# Mutating a minibinder against B-cell lymphoma/leukemia 10

The target is B-cell lymphoma/leukemia 10.

Target sequence: MEPTALSLTEEDLTEVKKDALENLRVYLCEKIIAERHFDHLRAKKILSREDTEEISCRTSSRKRAGKLLDYLQENPKGLDTLVESIRREKTQNFLIQKITDEVLKLRNIKLEHLKGKDQTQGLIHASAFQKSKIKCKTKQIGNNYYSFFFYHM

Starting binder sequence: GLRPLKTIEEENIEMESDEEVEEYFEDQKLLGLRLMLLLGANAAKGTMIAEKDENGKPYIKTMKITIYTN

The predicted pose of the binder on its target:
């Protein structure tokens, strides 16, 4: 008997995001400039003013990034909000790809545990989402209007 | 029905060329897909309006990404 579970619970996805931050910790600590994200993270109530002061007290950029990640790992919305902040700041968009690739990898592994085991090696890569029947429609009208729409079939 | 789960919007982003506008859109398309999958959502839609300023320089007037769930 094989139950068909195509989605994760919210708790499972939260664990995936926490694990992704831990797996990427060394990399993110080297690349993230923590102070650049304080305003957005405060506006979204992920960090308090006191939290930003505690982070700023660390004596190196790596230590400040590490402390930031500690706070984000304990907030279910932390990773998503950090990704939003990176996008808005624009100079480190390559981090978004790194983060989302890791989350997708871990998500696919957890989904394969729910469905069975014989296909896990073939579904770890980004190409697995192309096999999940996601379609894309793209539209451009002149040089002014652009749109895209991704959806599950 | 799909219902909005999350909306991200940017406005008035200066560009150096029409080629940069196209590259920005392709990057936003990939971001939308990755956000859809990150959030475990059912769909992602993006709309972008690009214009020219008074000097003919391109800019992104609006970029909106909406993530949908059932």
């Amino acid at each position: 008997m094989e139950p068909t579970a195509l989605s994760l619970t919210e708790e499972d996805l939260t664990e995936v995001k926490k694990d992704a931050l831990e797996n990427l910790r060394v990399y993110l600590c080297e690349k993230i400039i923590a102070e650049r994200h304080f305003d957005h993270l405060r506006a979204k109530k992920i960090l308090s003013r006191e939290d930003t002061e505690e982070i700023s007290c660390r004596t190196s950029s790596r230590k400040r990034a590490g402390k930031l990640l500690d706070y984000l790992q304990e907030n279910p919305k932390g990773l998503d909000t950090l990704v939003e902040s990176i996008r808005r700041e624009k100079t480190q968009n390559f981090l978004i790809q790194k983060i989302t690739d890791e989350v997708l990898k871990l998500r696919n592994i957890k989904l394969e545990h729910l469905k069975g085991k014989d296909q896990t090696q073939g579904l770890i890569h980004a190409s697995a989402f192309q096999k999940s029947k996601i379609k894309c429609k793209t539209k451009q009208i002149g040089n002014n209007y652009y749109s895209f729409f991704f959806y599950h079939m | 029905g799909l219902r909005p789960l999350k909306t991200i919007e940017e406005e008035n982003i200066e560009m150096e060329s029409d080629e940069e506008v196209e590259e920005y859109f392709e990057d936003q398309k990939l971001l939308g897909l990755r956000l859809m999958l990150l959030l475990g959502a059912n769909a992602a839609k993006g709309t972008m309006i690009a214009e020219k300023d008074e000097n003919g320089k391109p800019y992104i007037k609006t970029m909106k990404i909406t993530i949908y769930t059932n």

All structures and binding effects described here come from computation, not from experiment.

1. The binder mutations L31V+L38I are predicted to leave binding about the same, so the starting design remains the running best. Both lie in the binder's helix. L31 rests against target R87, a contact the shorter valine gives up. I38 keeps leucine's contact with target V103, adds T100 and forms a backbone hydrogen bond with K17. Binder K6 and Q28 lose polar links to the target, so gains and losses may cancel.

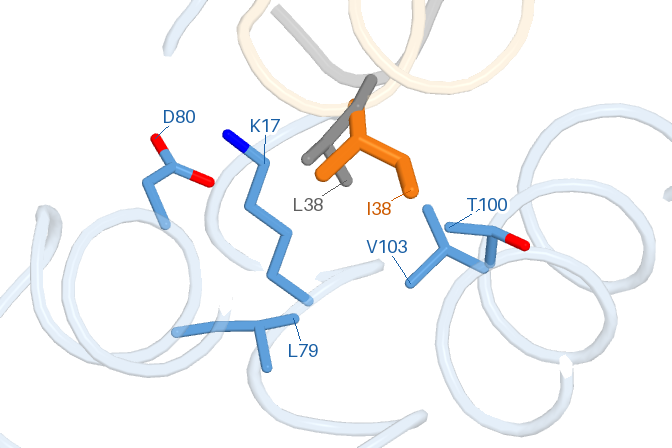
L38I is shown with target K17, L79, D80, T100 and V103, with the old side chain in gray, the new one in orange and target residues in blue. Only one of the repeated predictions is pictured each time, with dashes for its possible hydrogen bonds; the text counts only contacts that most of the models share.

2. A50V is expected to have little effect on affinity and is set aside. Position 50 lies in the binder's second strand, which pairs with a target strand through backbone hydrogen bonds. Valine preserves the bonding to target N144 and adds packing against N144 and Y146. Binder K6, F25 and L31 each shed a contact, perhaps offsetting that benefit.

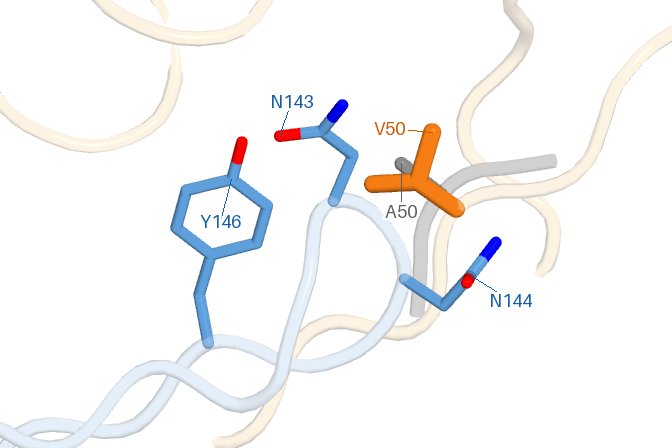
A50V is shown with target N143, N144 and Y146, with the old binder overlaid on the new pose.

3. R34D gives no clear predicted change in binding and is not kept. In the binder's helix, R34 lies against target Q97 and T100 and forms a salt bridge with D101. With the charge reversed, the binder repositions and D34 pairs with target R107, while binder K6 loses its salt bridge to E84. This face of the target appears to offer partners for either charge.

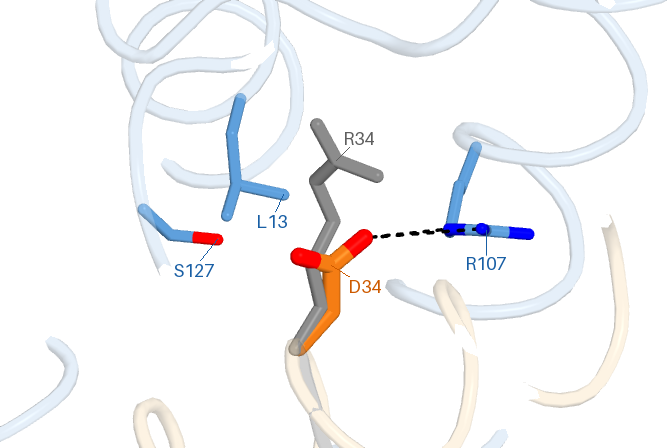
R34D is shown with target L13, R107 and S127, with the old binder overlaid on the new pose.

4. Q28R+G46A is predicted to diminish binding, and the running best stands. Originally, binder Q28 hydrogen-bonds from the helix to target R87, and G46 in the second strand pairs with the backbone of target F148. The variant has no reliable placement, so its contacts are unknown. Arginine might repel R87, or alanine's methyl group might crowd the paired strands, but neither mutation is tested alone.

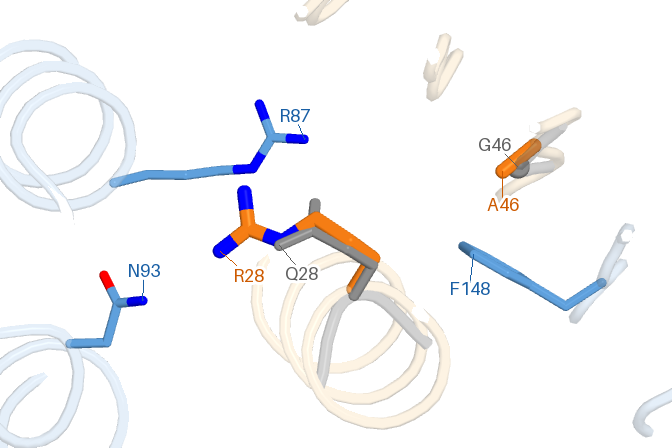
G46A and Q28R are shown with target R87, N93 and F148, with the variant overlaid on the earlier design's pose.

5. With A50S, predicted affinity holds roughly steady, and the mutation is dropped. Serine keeps alanine's backbone bonding to target N144, and its hydroxyl finds no new partner. Backbone hydrogen bonds use atoms that both residues share, which probably explains the tolerance.

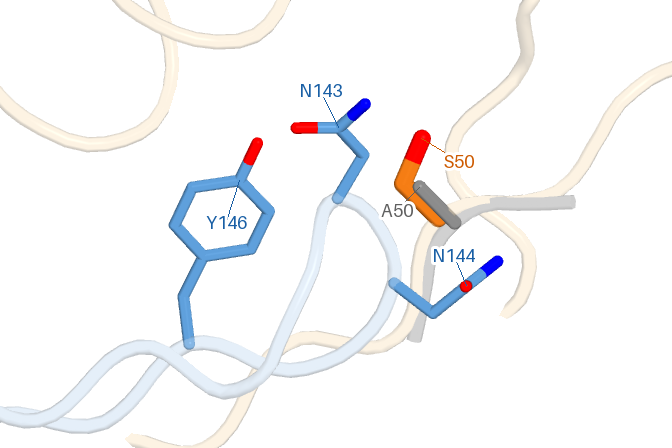
A50S is shown with target N143, N144 and Y146.

6. L37E is predicted to boost binding and becomes the running best. In the binder's helix, L37 sits against hydrophobic target residues L104 and F129, whereas E37 has no lasting partner. The binder settles differently, and its K6 and Q28 let go of target E84 and R87. These contacts do not explain the gain. A charged side chain may simply steer the helix toward a more favorable placement.

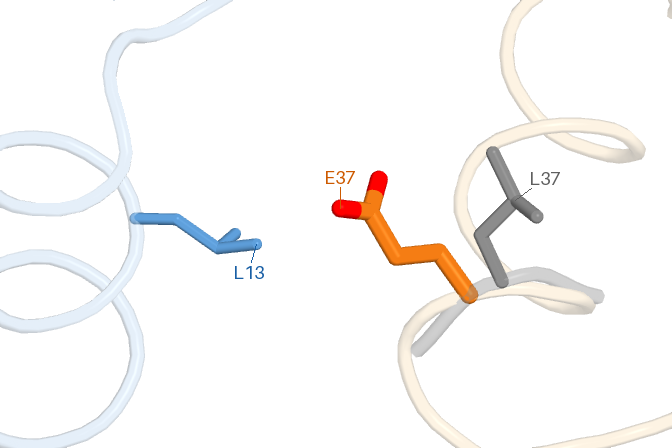
L37E is shown with target L13, with the old binder overlaid on the new pose.

7. L5R+M48L is expected to reduce affinity and is discarded. In the binder's first strand, L5 has no regular partner, and R5 only grazes the like-charged target R87. In the second strand, L48 retains methionine's backbone bond and packing with target Y146. As the binder moves, its D18 reaches target N143, but its E22 loses a hydrogen bond to Y146. Either mutation could be responsible.

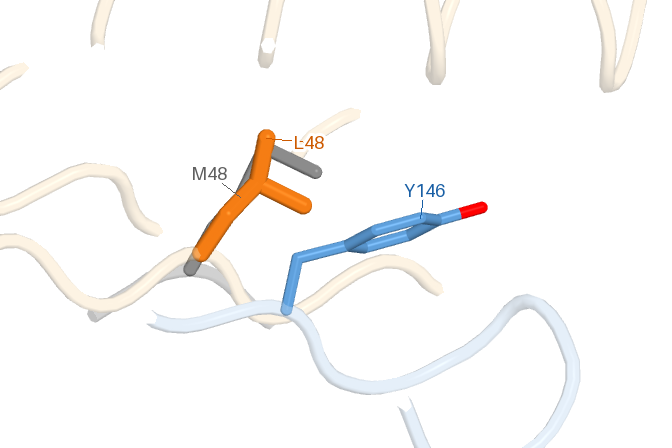
M48L is shown with target Y146, with the old binder overlaid on the new pose.

8. R34D, now on the L37E background, brings a predicted loss and is not retained. Here R34 makes no consistent contact, and D34 lies against target I96 and T100 in an altered pose. An aspartate beside a hydrophobic residue, with no salt bridge to compensate, may be unfavorable. Binder T47 also parts from target Y145.

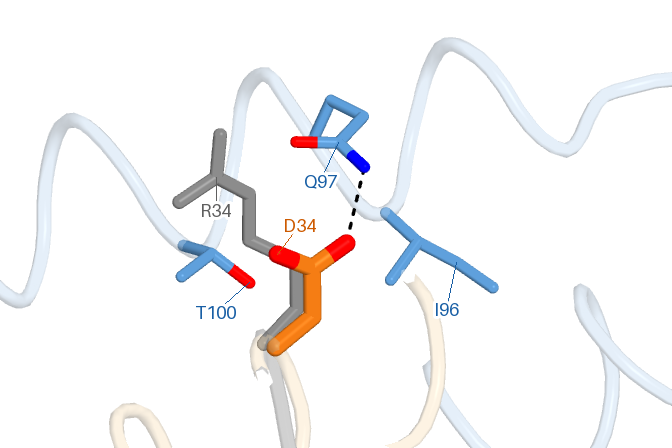
R34D is shown with target I96, Q97 and T100, with the old binder overlaid on the new pose.

9. A50V on the same background is predicted to diminish binding, leaving the running best unchanged. Valine again keeps the backbone pairing with target N144 and packs against N144 and Y146, though the binder's placement changes. The local contacts look helpful and do not account for the result.

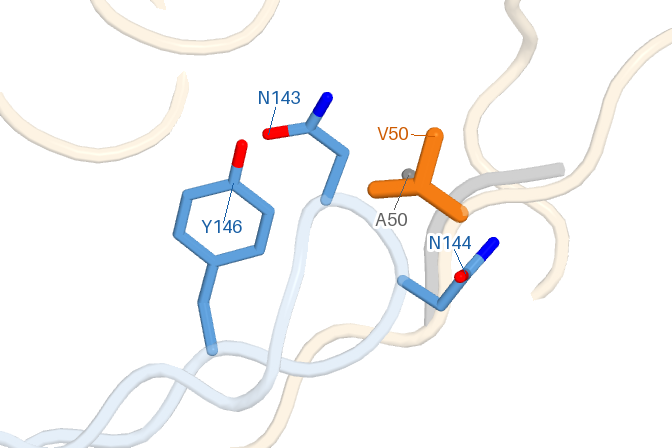
A50V is shown with target N143, N144 and Y146, with the old binder overlaid on the new pose.

10. For L5I+A50L the outcome is a predicted loss, and neither is kept. Binder position 5 stays out of steady contact. L50 maintains the backbone bond to target N144 and leans on N144 and Y146, but binder V21 and E22 no longer pack against Y146. The bulkier leucine may displace the helix from that ring, although its effect cannot be separated from that of L5I.

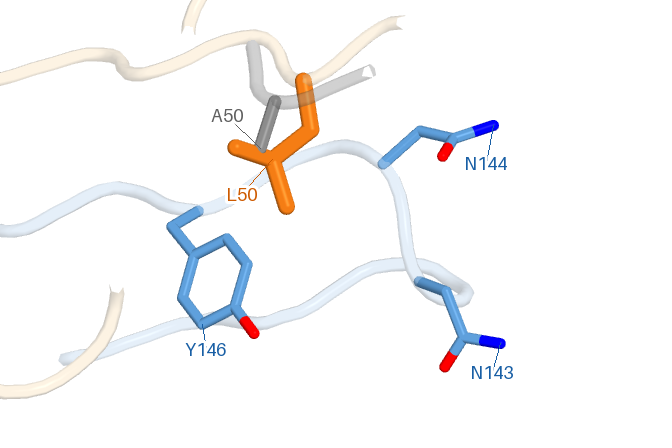
A50L is shown with target N143, N144 and Y146, with the old binder overlaid on the new pose.

11. R34D+A50V is expected to enhance affinity, and both join L37E in the running best. The binder adopts another pose, in which D34, replacing an unengaged arginine, touches target I96 and forms a salt bridge with R87. V50 adds its packing against target N144 and Y146. Each mutation alone is a predicted loss on this background, so the gain belongs to the pair. Together they may favor a placement that gives the aspartate a positive partner.

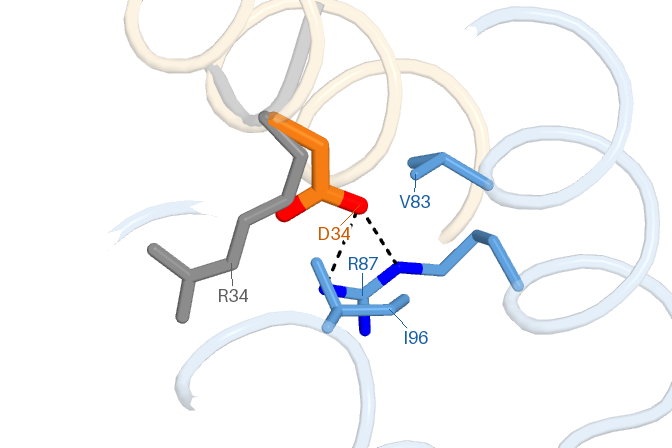
R34D is shown with target V83, R87 and I96, with the old binder overlaid on the new pose.

12. E37L is predicted to diminish binding sharply, so the glutamate stays. In the running best, binder E37 touches target T100 and forms a salt bridge with K131, despite the like-charged D101 nearby. Leucine cannot pair with lysine and only brushes target A128 and I134. The lost bridge probably matters, but cannot be the whole reason, since glutamate is also favored in variant 6 without one.

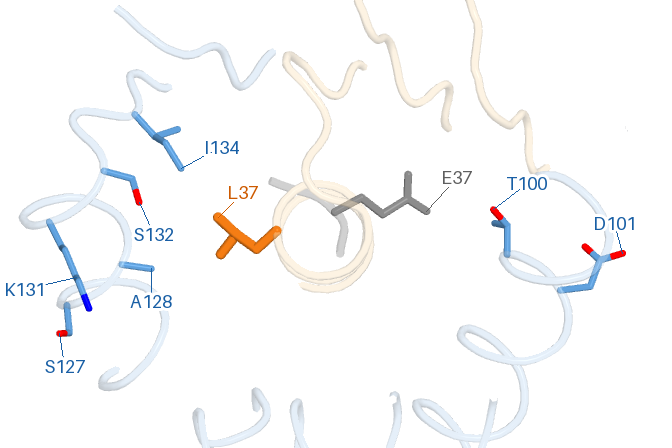
E37L is shown with target T100, D101, S127, A128, K131, S132 and I134.

13. I13T+E23Q yields a predicted gain and is carried into the running best. Binder position 13, in the first strand, has no stable contact before or after. In the helix, E23 is unengaged, whereas Q23 hydrogen-bonds to the backbone of target T4, plausibly because its amide can donate a hydrogen bond as well as accept one. Binder K6 gains a hydrogen bond to target Q97, L31 meets L104, and E37 pairs with K17. Neither mutation can be credited alone.

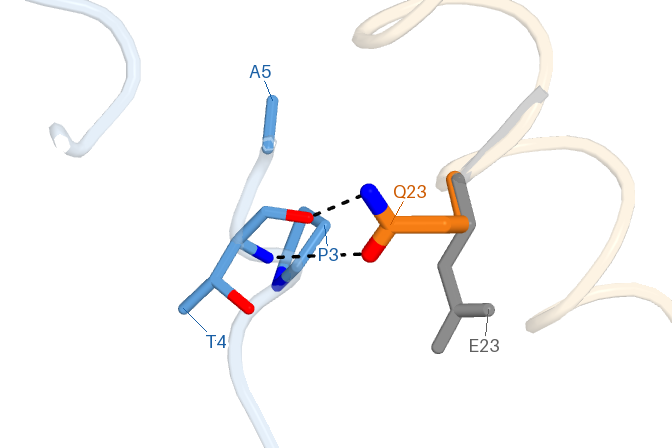
E23Q is shown with target P3, T4 and A5, with the old binder overlaid on the new pose.

14. G1Q+E37L is expected to reduce affinity greatly and is rejected. The binder's first residue stays clear of the target either way. E37, though close to target E10, packs against L13 and holds K17 through a salt bridge and a backbone hydrogen bond. L37 merely skims target I134, and binder L5, K6 and D34 lose contacts as the pose changes. Given variant 12, E37L is the likely cause.

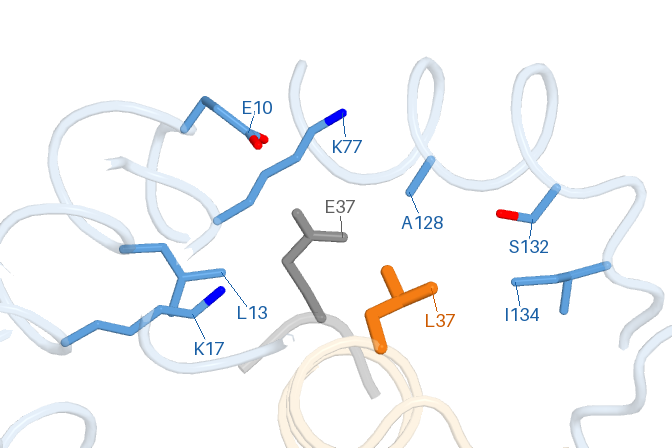
E37L is shown with target E10, L13, K17, K77, A128, S132 and I134.

15. G1Q alone leaves predicted binding essentially unchanged and is not adopted. Neither glycine nor glutamine engages the target from the binder's terminal loop. This control supports attributing the preceding predicted loss to E37L.

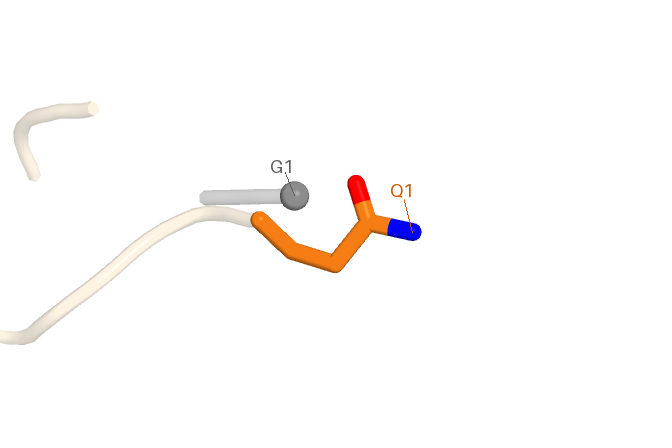
G1Q is shown with no target residue near enough to draw.

16. N70D produces a large predicted loss, so the running best keeps its asparagine. N70, the binder's last residue, lightly touches target R87, and D70 has no persistent contact. So small a change in contacts does not explain the result. Repulsion from the nearby target E84 is possible but unconfirmed.

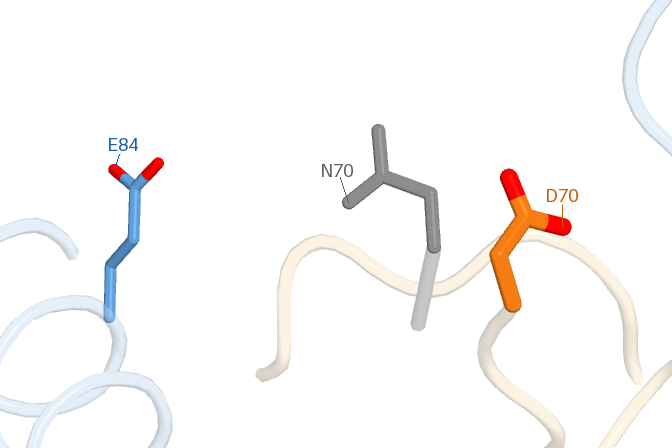
N70D is shown with target E84.

17. P4I+E16K is predicted to diminish binding severely and is abandoned. Position 4, in the binder's first strand, and position 16, in a loop, have no steady target contacts before or after, yet the binder moves. Its K6 trades target Q97 for a salt bridge with D101, L5 leaves I96, and D34 stops packing against R107. Removing a rigid proline or reversing a charge could act indirectly, but the two effects are not separated.

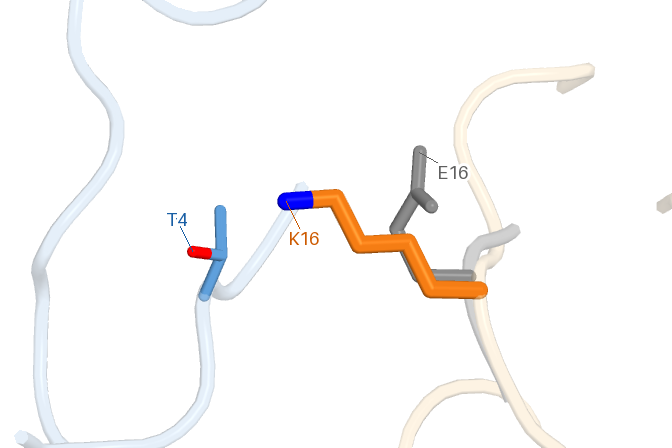
E16K is shown with target T4, with the old binder overlaid on the new pose.

18. M15A+E37L is expected to reduce affinity substantially and is not taken forward. Binder position 15, in a loop, is away from the interface with either residue. L37 again gives up glutamate's hold on target L13 and K17 for a glancing touch on I134. Binder M36 gains packing, but L5 and D34 lose theirs. M15A is never tested alone, though the pattern again points to E37L.

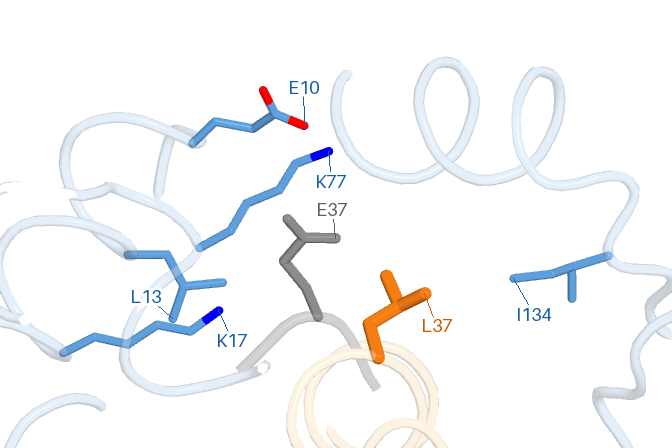
E37L is shown with target E10, L13, K17, K77 and I134.

The best design overall is variant 13, which carries I13T+E23Q+R34D+L37E+A50V. It is predicted to bind far better than the starting design, with a confidently modelled interface.

Final binder sequence: GLRPLKTIEEENTEMESDEEVEQYFEDQKLLGLDLMELLGANAAKGTMIVEKDENGKPYIKTMKITIYTN

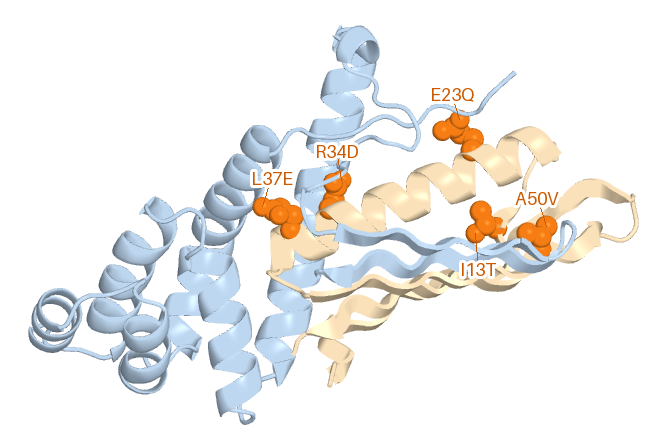
The final complex is shown with the target in pale blue, the binder in pale orange and the side chains that differ from the start as orange spheres.

The predictions favor a binder that pairs along the target's strand from N144 to H152. Binder N42, A44, G46, M48 and V50 supply the backbone hydrogen bonds, while V21, E22, F25, K29, L33, M36 and I65 cover target Y146, F148 and F150, mostly with hydrophobic side chains. Valine at position 50 is favored only together with D34.

Against the target's helices, the predictions favor acids alongside hydrophobic packing. Glutamate at binder position 37 is the best-supported choice and ends up paired with target K17, while D34 pairs with R107. Their partners vary between poses, so these particular bridges are less certain than the strand pairing. Binder L5, L31, L38 and L39 provide hydrophobic contact with target residues including L13, I96, T100, V103 and L104, and Q23 offers an amide to the backbone of T4.

The predictions most strongly disfavor leucine at binder position 37, aspartate at 70 and P4I+E16K. They also weigh against Q28R+G46A, L5R+M48L and L5I+A50L, each tested only as a pair. Because this binder readily changes pose, a mutation is best judged alongside the others it will accompany.